# Minibinder design against a Rap1a/Tai family immunity protein

The target was a Rap1a/Tai family immunity protein from Gammaproteobacteria.

Target sequence: MITCSASATFTSGNDLKSYMDENEKGGTFLGGVYSGYVIGVHDAFDSVLFCTPENVTAGQVTAVISKYMKANPELWNQPADAIIVEALKKAFPCKKF

Starting binder sequence: MSEYRKIAREMAEIARELLEEAKEYAKENGGDLDSEEGIELAKIAGYLESLKEAIELMEEEEQ

The two are predicted to dock like this:
Amino acid sequence: MITCSASATFTSGNDLKSYMDENEKGGTFLGGVYSGYVIGVHDAFDSVLFCTPENVTAGQVTAVISKYMKANPELWNQPADAIIVEALKKAFPCKKF
Amino acid sequence: MSEYRKIAREMAEIARELLEEAKEYAKENGGDLDSEEGIELAKIAGYLESLKEAIELMEEEEQ
Repeated sequence: MITCSASATFTSGNDLKSYMDENEKGGTFLGGVYSGYVIGVHDAFDSVLFCTPENVTAGQVTAVISKYMKANPELWNQPADAIIVEALKKAFPCKKF
Repeated sequence: MSEYRKIAREMAEIARELLEEAKEYAKENGGDLDSEEGIELAKIAGYLESLKEAIELMEEEEQ
């Protein structure tokens, strides 16, 4: 049985926004955290919640998330992984359903 | 599928430790984290942090 405060470690959309701003500068540590985080969420849920075509690159995935973040500032108080999943569900829905 | 889930959990445990070590190194050393090596470390750290959070969410759901 896990009763836990581990939920206090989740990355928020506001944290992700800060990483995104650093990523747009290029050549910064926190910009690297942004790209790694986005791809990690993608890899965790691809083929489960959304279906990314084989020819889509990591850079393209990252660009999709950046566009979604900029268009939807009202979501920044939500968990970062939830924002990324919703963006990818919209961009790359699984067609078998 | 339980074998893949067990492996993923073990990797998440290792990733959690590595992420904390990477964050501590950055705090203690004040090094040039904006170098190519620092940025590659940052990508790994971000990837592992997201995987750790996904695993914690899956474990929470199993309760």

All structures and binding outcomes described here were predicted by computation, and none was measured.

## The binder loop and the face of helix 2

The first variant made the substitution L33I in the binder's loop, where Leu33 lay against target Phe29. The modelled interface improved, and this became the working design. Ile33 kept the Phe29 contact, and binder Leu51 gained one with target Ala44. The β-branched side chain may have seated the binder a little differently.

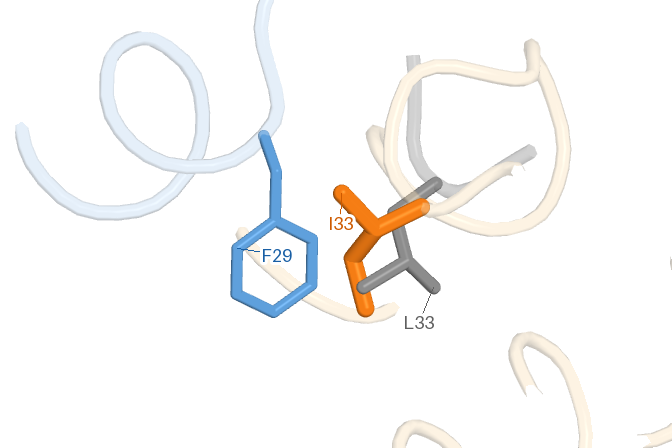
L33I beside target Phe29, with the old side chain in gray, the new one in orange and the target in blue. Dashes in these pictures mark polar contacts in a single prediction; the description keeps to bonds found in a majority of the models.

D34E and A54M came next. Binder Asp34 had touched target Thr28 and hydrogen-bonded to the Phe29 backbone, while Ala54, in the binder's helix 2, met target Phe45. The predicted effect was negative, and both were dropped. No reliable binding pose emerged; either longer side chain might have fitted poorly.

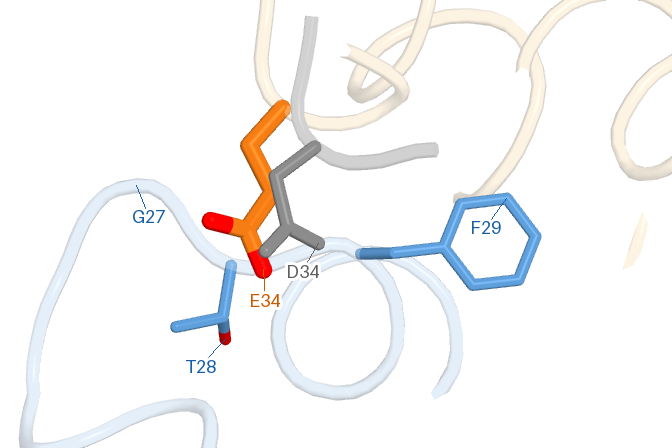
D34E with target Gly27, Thr28 and Phe29.

A42L, L51K and E60D all fell in helix 2. Ala42 had rested on target Phe29, Gly32 and Val33, and Leu51 on target Gly40 and Ala44, whereas Glu60 had no lasting contact. The set was expected to hurt badly and was discarded. The binder could not be placed with confidence, perhaps because leucine crowded a tight spot or lysine brought charge onto a nonpolar patch.

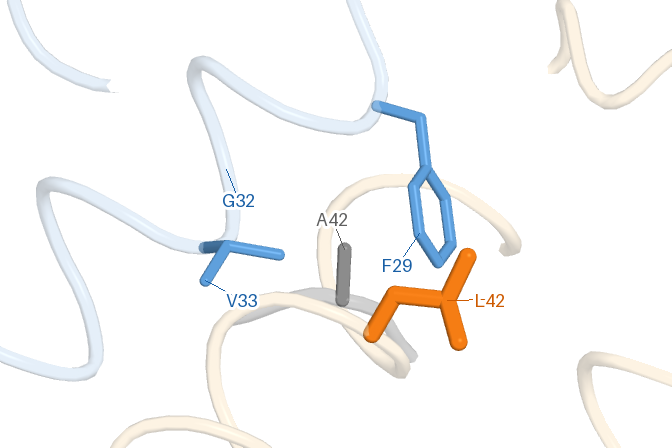
A42L laid onto the earlier design's pose, with target Phe29, Gly32 and Val33.

A42G and S50G removed two side chains facing a target helix. Ala42 sat against target Phe29, Gly32 and Val33; Ser50 touched target Tyr37, Gly40 and Val41, hydrogen-bonding to the Val41 backbone. The pair was expected to enhance affinity and was kept. Both glycines only grazed the target, but binder Gly46 gained a backbone-to-backbone hydrogen bond with target Tyr37, and binder Glu49 and Met58 settled against target Tyr37 and Phe45, respectively. Less bulk probably let the helices draw closer.

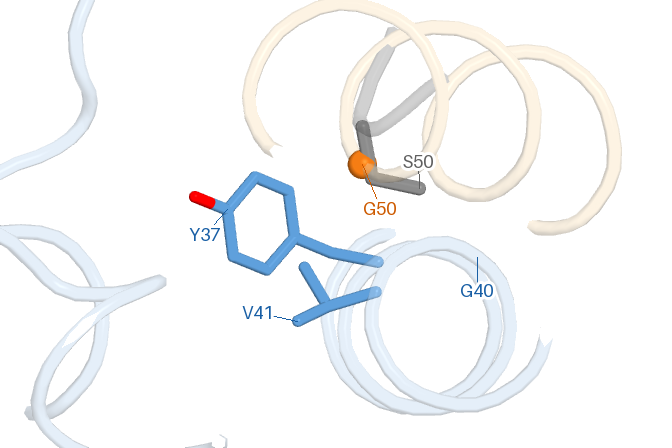
S50G with target Tyr37, Gly40 and Val41.

D34E was then paired with E49D, altering the loop's link to target Thr28 and Phe29 and the contact of Glu49 with target Tyr37. The modelled interface deteriorated, so the working design stood. Glu34 merely brushed target Gly27, Asp49 hardly reached target Thr11 and Tyr37, and binder Ile39 left target Thr28. Both charges were conserved, which suggested that side-chain length mattered.

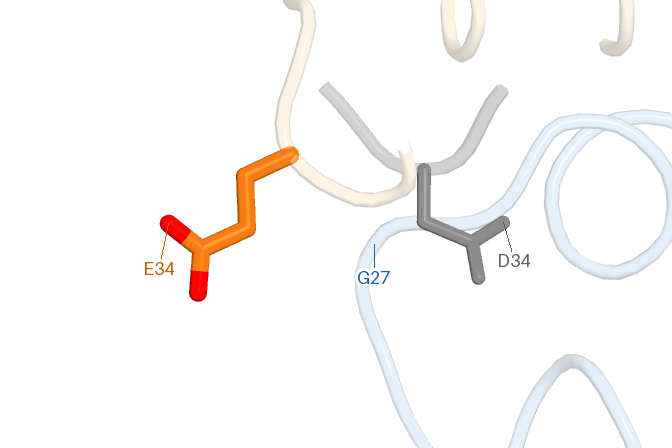
D34E near target Gly27, with the old binder laid onto the new pose.

## The periphery and the target's N-terminal loop

R16Q in helix 1 and E61M in helix 2 replaced binder residues with no consistent target contact. Their predicted effect was positive, and both were carried forward. Neither new residue engaged the target steadily, so the contacts did not explain the gain.

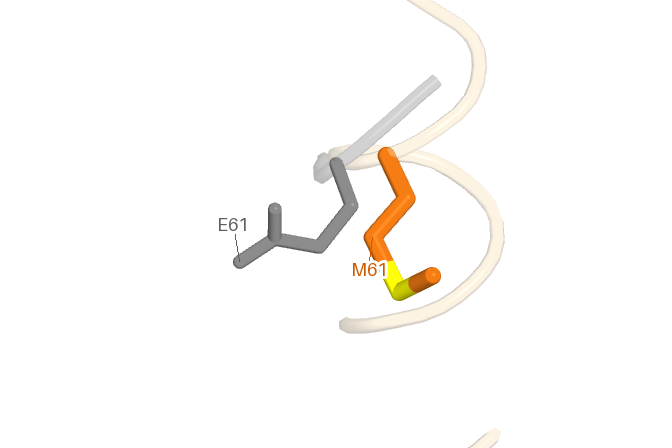
E61M, with no target residue near enough to be drawn.

Another variant combined G42L, E49R, K52S and E56P. Gly42 had skimmed target Phe29, Gly32 and Val33, and Glu49 lay on target Tyr37; binder Lys52 and Glu56 had no regular partners. It was expected to reduce affinity sharply and was set aside. As before with leucine at 42, no dependable pose was found, although a proline within helix 2 could also have been responsible.

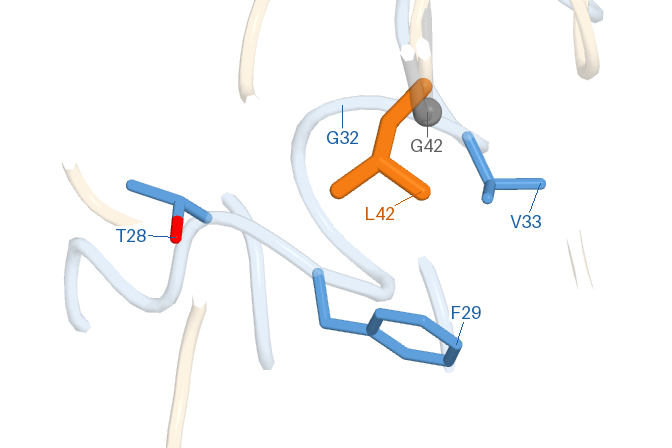
G42L with target Thr28, Phe29, Gly32 and Val33.

L19I, E49I and E56L followed. Leu19 in helix 1 had only just reached target Phe29, Glu49 touched target Tyr37, and binder Glu56 had no steady contact. The modelled interface improved, and all three entered the working design. Ile19 packed against target Phe29, Ile49 against target Cys4 and Tyr37, and Leu56 against target Phe10. Better nonpolar cover for these aromatic rings was the likely benefit.

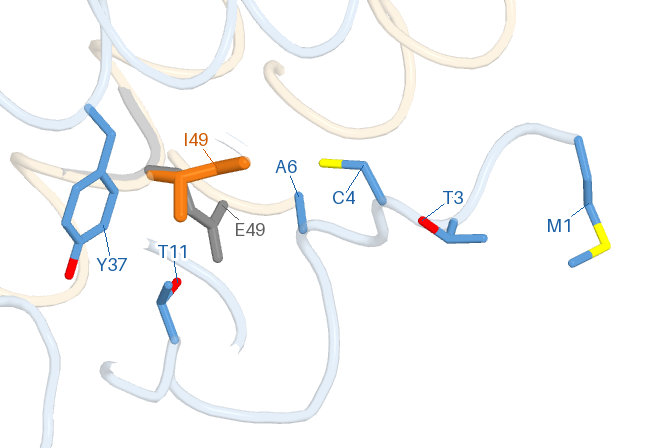
E49I among target residues including Cys4, Ala6, Thr11 and Tyr37.

## Around target Thr11, Tyr37 and Gly40

I49E and E53I were tried together. Ile49 had covered target Cys4 and Tyr37. Glu53 had lain against target Phe10, Thr11 and Tyr37, hydrogen-bonding to the Thr11 backbone and both hydroxyl groups. The predicted effect was strongly negative, and neither was retained. Glu49 kept only target Tyr37, Ile53 met only target Asp81, and binder Leu56 lost target Phe10. Apparently the acidic and nonpolar side chains could not trade places, since isoleucine cannot accept those hydrogen bonds.

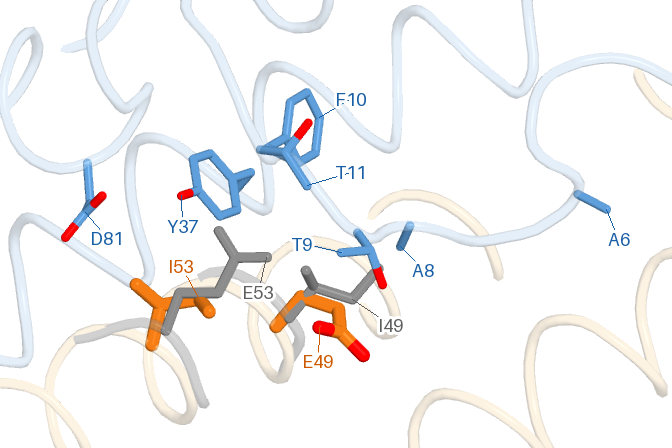
E53I and I49E with target residues including Phe10, Thr11, Tyr37 and Asp81.

K23M and E53K changed a helix 1 lysine that touched target Ile2 and the glutamate bonded to target Thr11 and Tyr37. This variant was expected to hurt and was not adopted. Met23 made no stable contact. Lys53 reached target Tyr37 and Asp81 without hydrogen bonds, and binder Leu56 again left target Phe10. A positive charge near target Asp81 seemingly did not repay the losses.

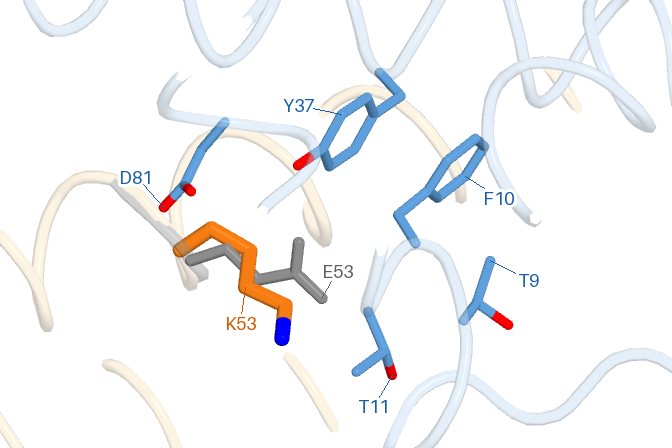
E53K with target Thr9, Phe10, Thr11, Tyr37 and Asp81.

G50Q was made alone, at a glycine in faint contact with target Tyr37, Gly40 and Val41. The modelled interface deteriorated severely, and the glycine stayed. Gln50 pressed on all three residues, but the binder shifted. Backbone hydrogen bonds from binder Gly46 to target Tyr37 and from binder Tyr47 to target Gly36 disappeared, though one formed between binder Gly42 and target Val33. The glutamine probably wedged the helices apart.

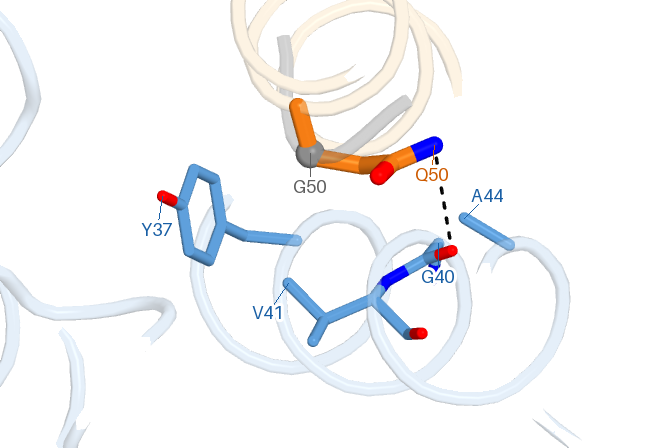
G50Q with target Tyr37, Gly40, Val41 and Ala44.

Y47K, L51I, K52R and L57F ran along helix 2. Tyr47 had spanned target Gly36, Ile39, Gly40 and Asp43, hydrogen-bonding to Asp43 and the Gly36 backbone. Leu51 met target Gly40 and Ala44, Lys52 grazed target Ala6 and Thr9, and Leu57 lay on target Phe45. A large loss of affinity was predicted, and the set was dropped. Lys47 formed a salt bridge with target Asp43 and Arg52 bonded to the target Ser5 backbone, but packing thinned at binder positions 47, 51 and 57. The new polar contacts evidently failed to compensate.

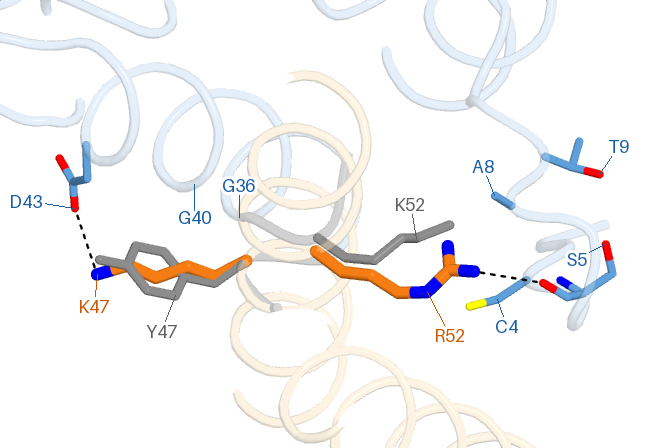
Y47K and K52R with target residues including Ser5, Gly36, Gly40 and Asp43.

With I33Y and E53P, the substitutions fell on the loop residue touching target Phe29 and the glutamate bonded to target Thr11 and Tyr37. They were expected to hurt greatly and went no further. Tyr33 stayed on target Phe29, but the pose moved, Pro53 lay against target Phe45 and Asp81, and binder Leu56 and Met58 lost their packing. Proline removed the hydrogen bonds and may have distorted the helix.

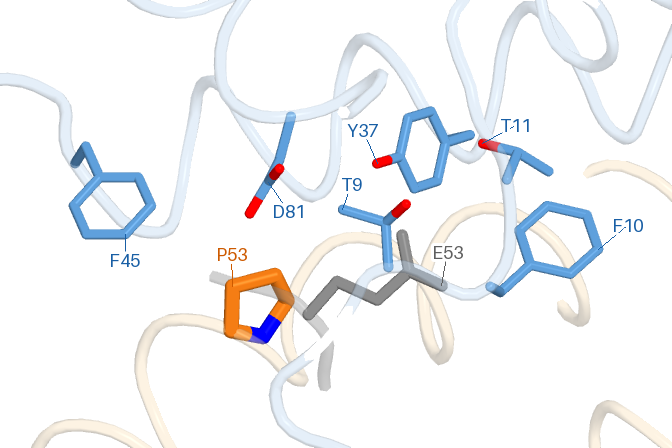
E53P with target residues including Thr11, Tyr37, Phe45 and Asp81.

A15P, I33L, L51F and L57Q were combined next. Ala15 in helix 1 had no persistent contact; Ile33 met target Phe29, Leu51 target Gly40 and Ala44, and Leu57 target Phe45. The modelled interface deteriorated markedly, leaving the working design unchanged. In a shifted pose, Phe51 added target Asp43 and Gln57 hydrogen-bonded to target Asp81, but binder Ile19 lost target Phe29. Proline may have disturbed helix 1, though its effect was not isolated.

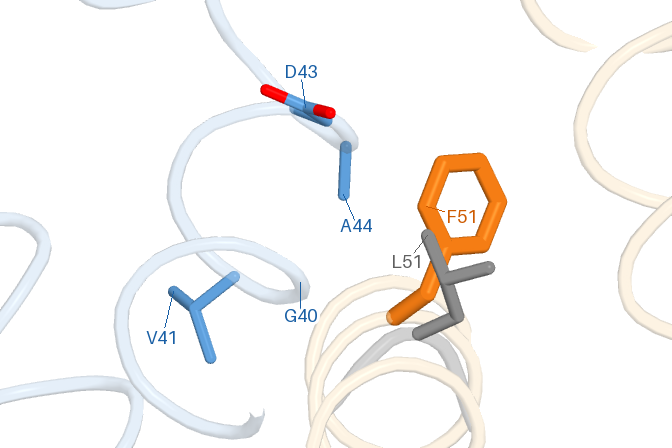
L51F with target Gly40, Val41, Asp43 and Ala44.

G38A and E53D enlarged a helix 2 glycine that skimmed target Phe29 and shortened the acid bonded to target Thr11 and Tyr37. The pair was expected to help and joined the working design. Ala38 remained a marginal contact, while Asp53 preserved the hydrogen bonds. Binder Ile19 gained target Ser5, binder Lys52 bonded to the target Ser7 backbone, and binder Glu60 reached target Phe10. The shorter acid may have brought the target's N-terminal loop closer.

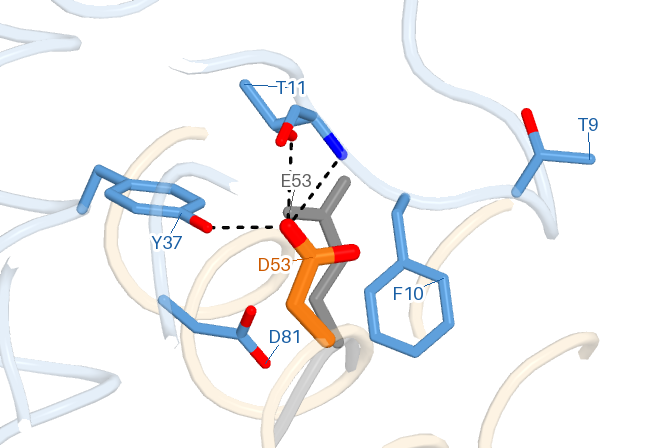
E53D with target Thr9, Phe10, Thr11, Tyr37 and Asp81.

## Target Phe45 and the central helix contact

I14M and L57K replaced a helix 1 residue with no steady contact and the leucine on target Phe45. Predicted affinity was essentially unchanged, and the variant was not taken up. Lys57 still lay on target Phe45, presumably through its hydrocarbon stem, while binder Ile19 and Glu60 lost target Phe29 and Phe10, respectively.

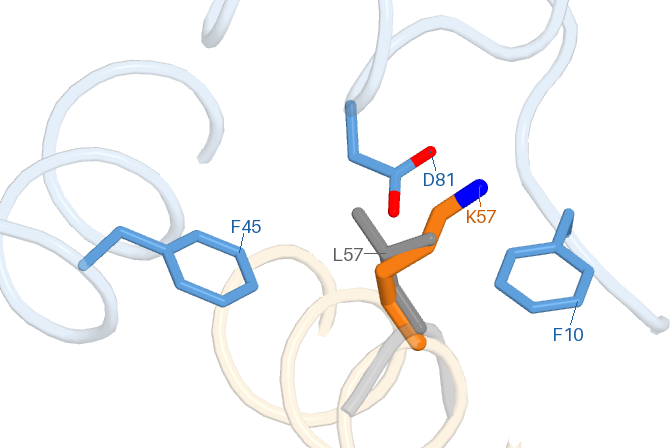
L57K with target Phe10, Phe45 and Asp81.

G50S and D53Y altered the glycine facing target Tyr37, Gly40 and Val41 and the aspartate bonded to target Thr11 and Tyr37. The predicted effect was heavily negative, so both were discarded. Ser50 touched target Tyr37 and Gly40, Tyr53 lay on target Phe10 and Asp81 without hydrogen bonds, and binder Ile19 left target Cys4 and Ser5. Added bulk and lost polar anchoring could both have contributed.

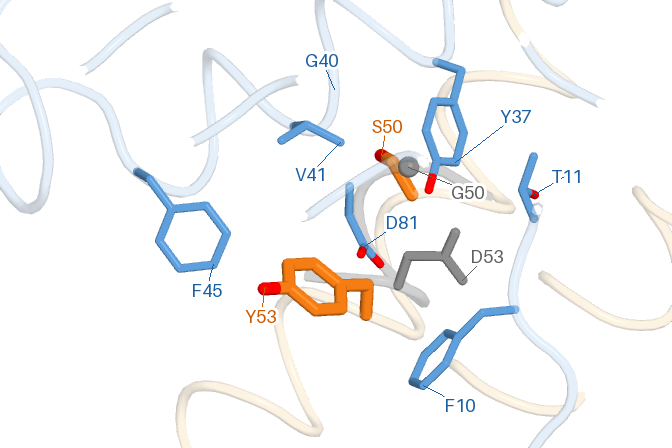
D53Y and G50S with target residues including Phe10, Thr11, Tyr37, Gly40 and Asp81.

D34N, G50N and K52V involved the same glycine, the aspartate bonded to the target Phe29 backbone, and a lysine that touched target Ala8 and bonded to the Ser7 and Thr9 backbones. The variant was expected to reduce affinity greatly and was rejected. Asn50 hydrogen-bonded to the backbones of target Gly40 and Val41, but the binder moved, and its Asn34 and Val52 had no stable contacts. Crowding at position 50 and the release of both target loops probably outweighed the new bonds.

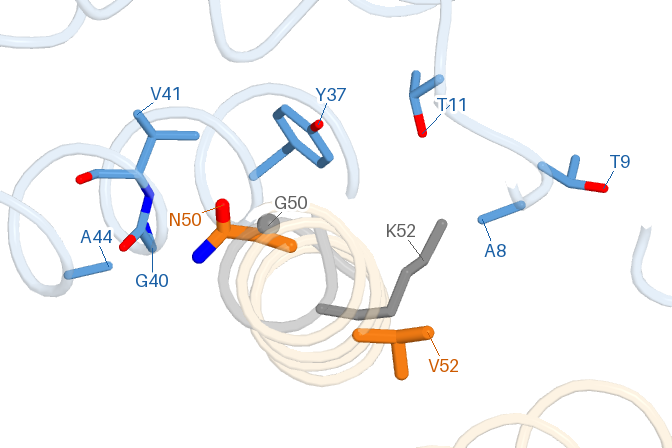
G50N and K52V with target residues including Ala8, Thr9, Tyr37, Gly40 and Val41.

M11L in helix 1 accompanied E37P, I44Q and L57K in helix 2. Of the old residues, only Leu57 had a steady partner, target Phe45. The modelled interface improved, and all four were kept. Lys57 held that contact, the other three made none, and binder Ile19 lost target Cys4 and Ser5. The contacts offered no explanation for the improvement.

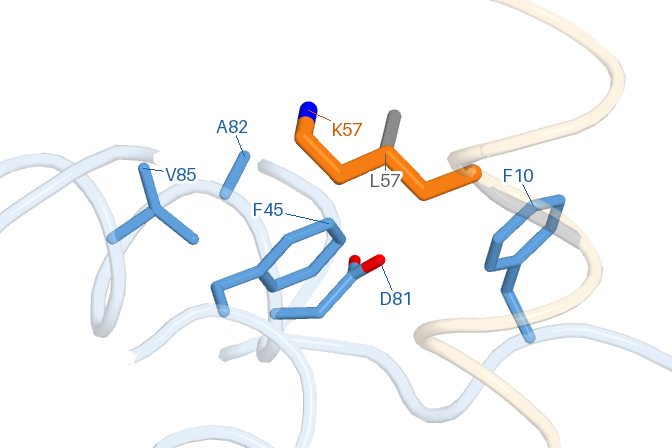
L57K with target Phe10, Phe45, Asp81, Ala82 and Val85.

## The whole interface

That last variant was the best overall, with a confidently predicted interface far better than the starting one. It carried M11L, R16Q, L19I, L33I, E37P, G38A, A42G, I44Q, E49I, S50G, E53D, E56L, L57K and E61M.

Final binder sequence: MSEYRKIARELAEIAQELIEEAKEYAKENGGDIDSEPAIELGKQAGYLIGLKDAILKMEEMEQ

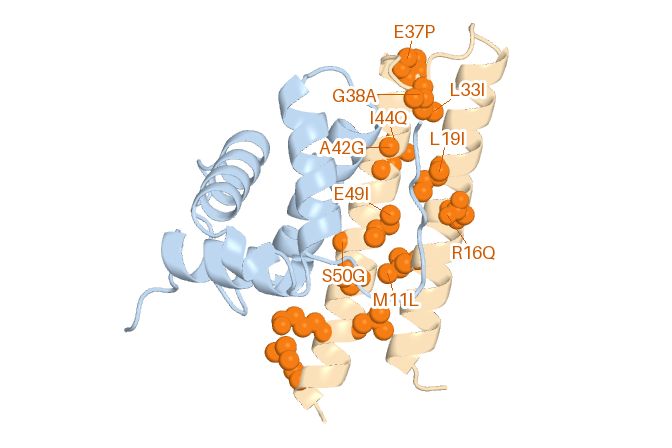
The final complex, with the target in pale blue, the binder in pale orange and side chains that differ from the start as orange spheres.

The predictions favored a flat helix face against the target's glycine-rich helix, with binder glycines at 42, 46 and 50. Beside it they favored an acid at 53, aspartate in the best design, bonded to target Thr11 and Tyr37. Binder Asp34 and Lys52 supplied further hydrogen bonds to the backbone at target Phe29 and at target Ser7 and Thr9.

Around these anchors, the favored designs covered nonpolar surface: Ile19 and Ile33 on target Phe29, Ile49 on target Tyr37, Leu56 on target Phe10, and Tyr47 and Leu51 across target Gly36 to Ala44. Target Phe45 was met by binder Ala54, Met58 and either leucine or lysine at 57.

The predictions disfavored larger side chains at binder position 50, leucine at 42, non-acidic residues at 53, replacement of Asp34, and proline at 15, 53 or 56, although proline at 37 was tolerated. Of these warnings, only the one for position 50 rested on a substitution tested alone.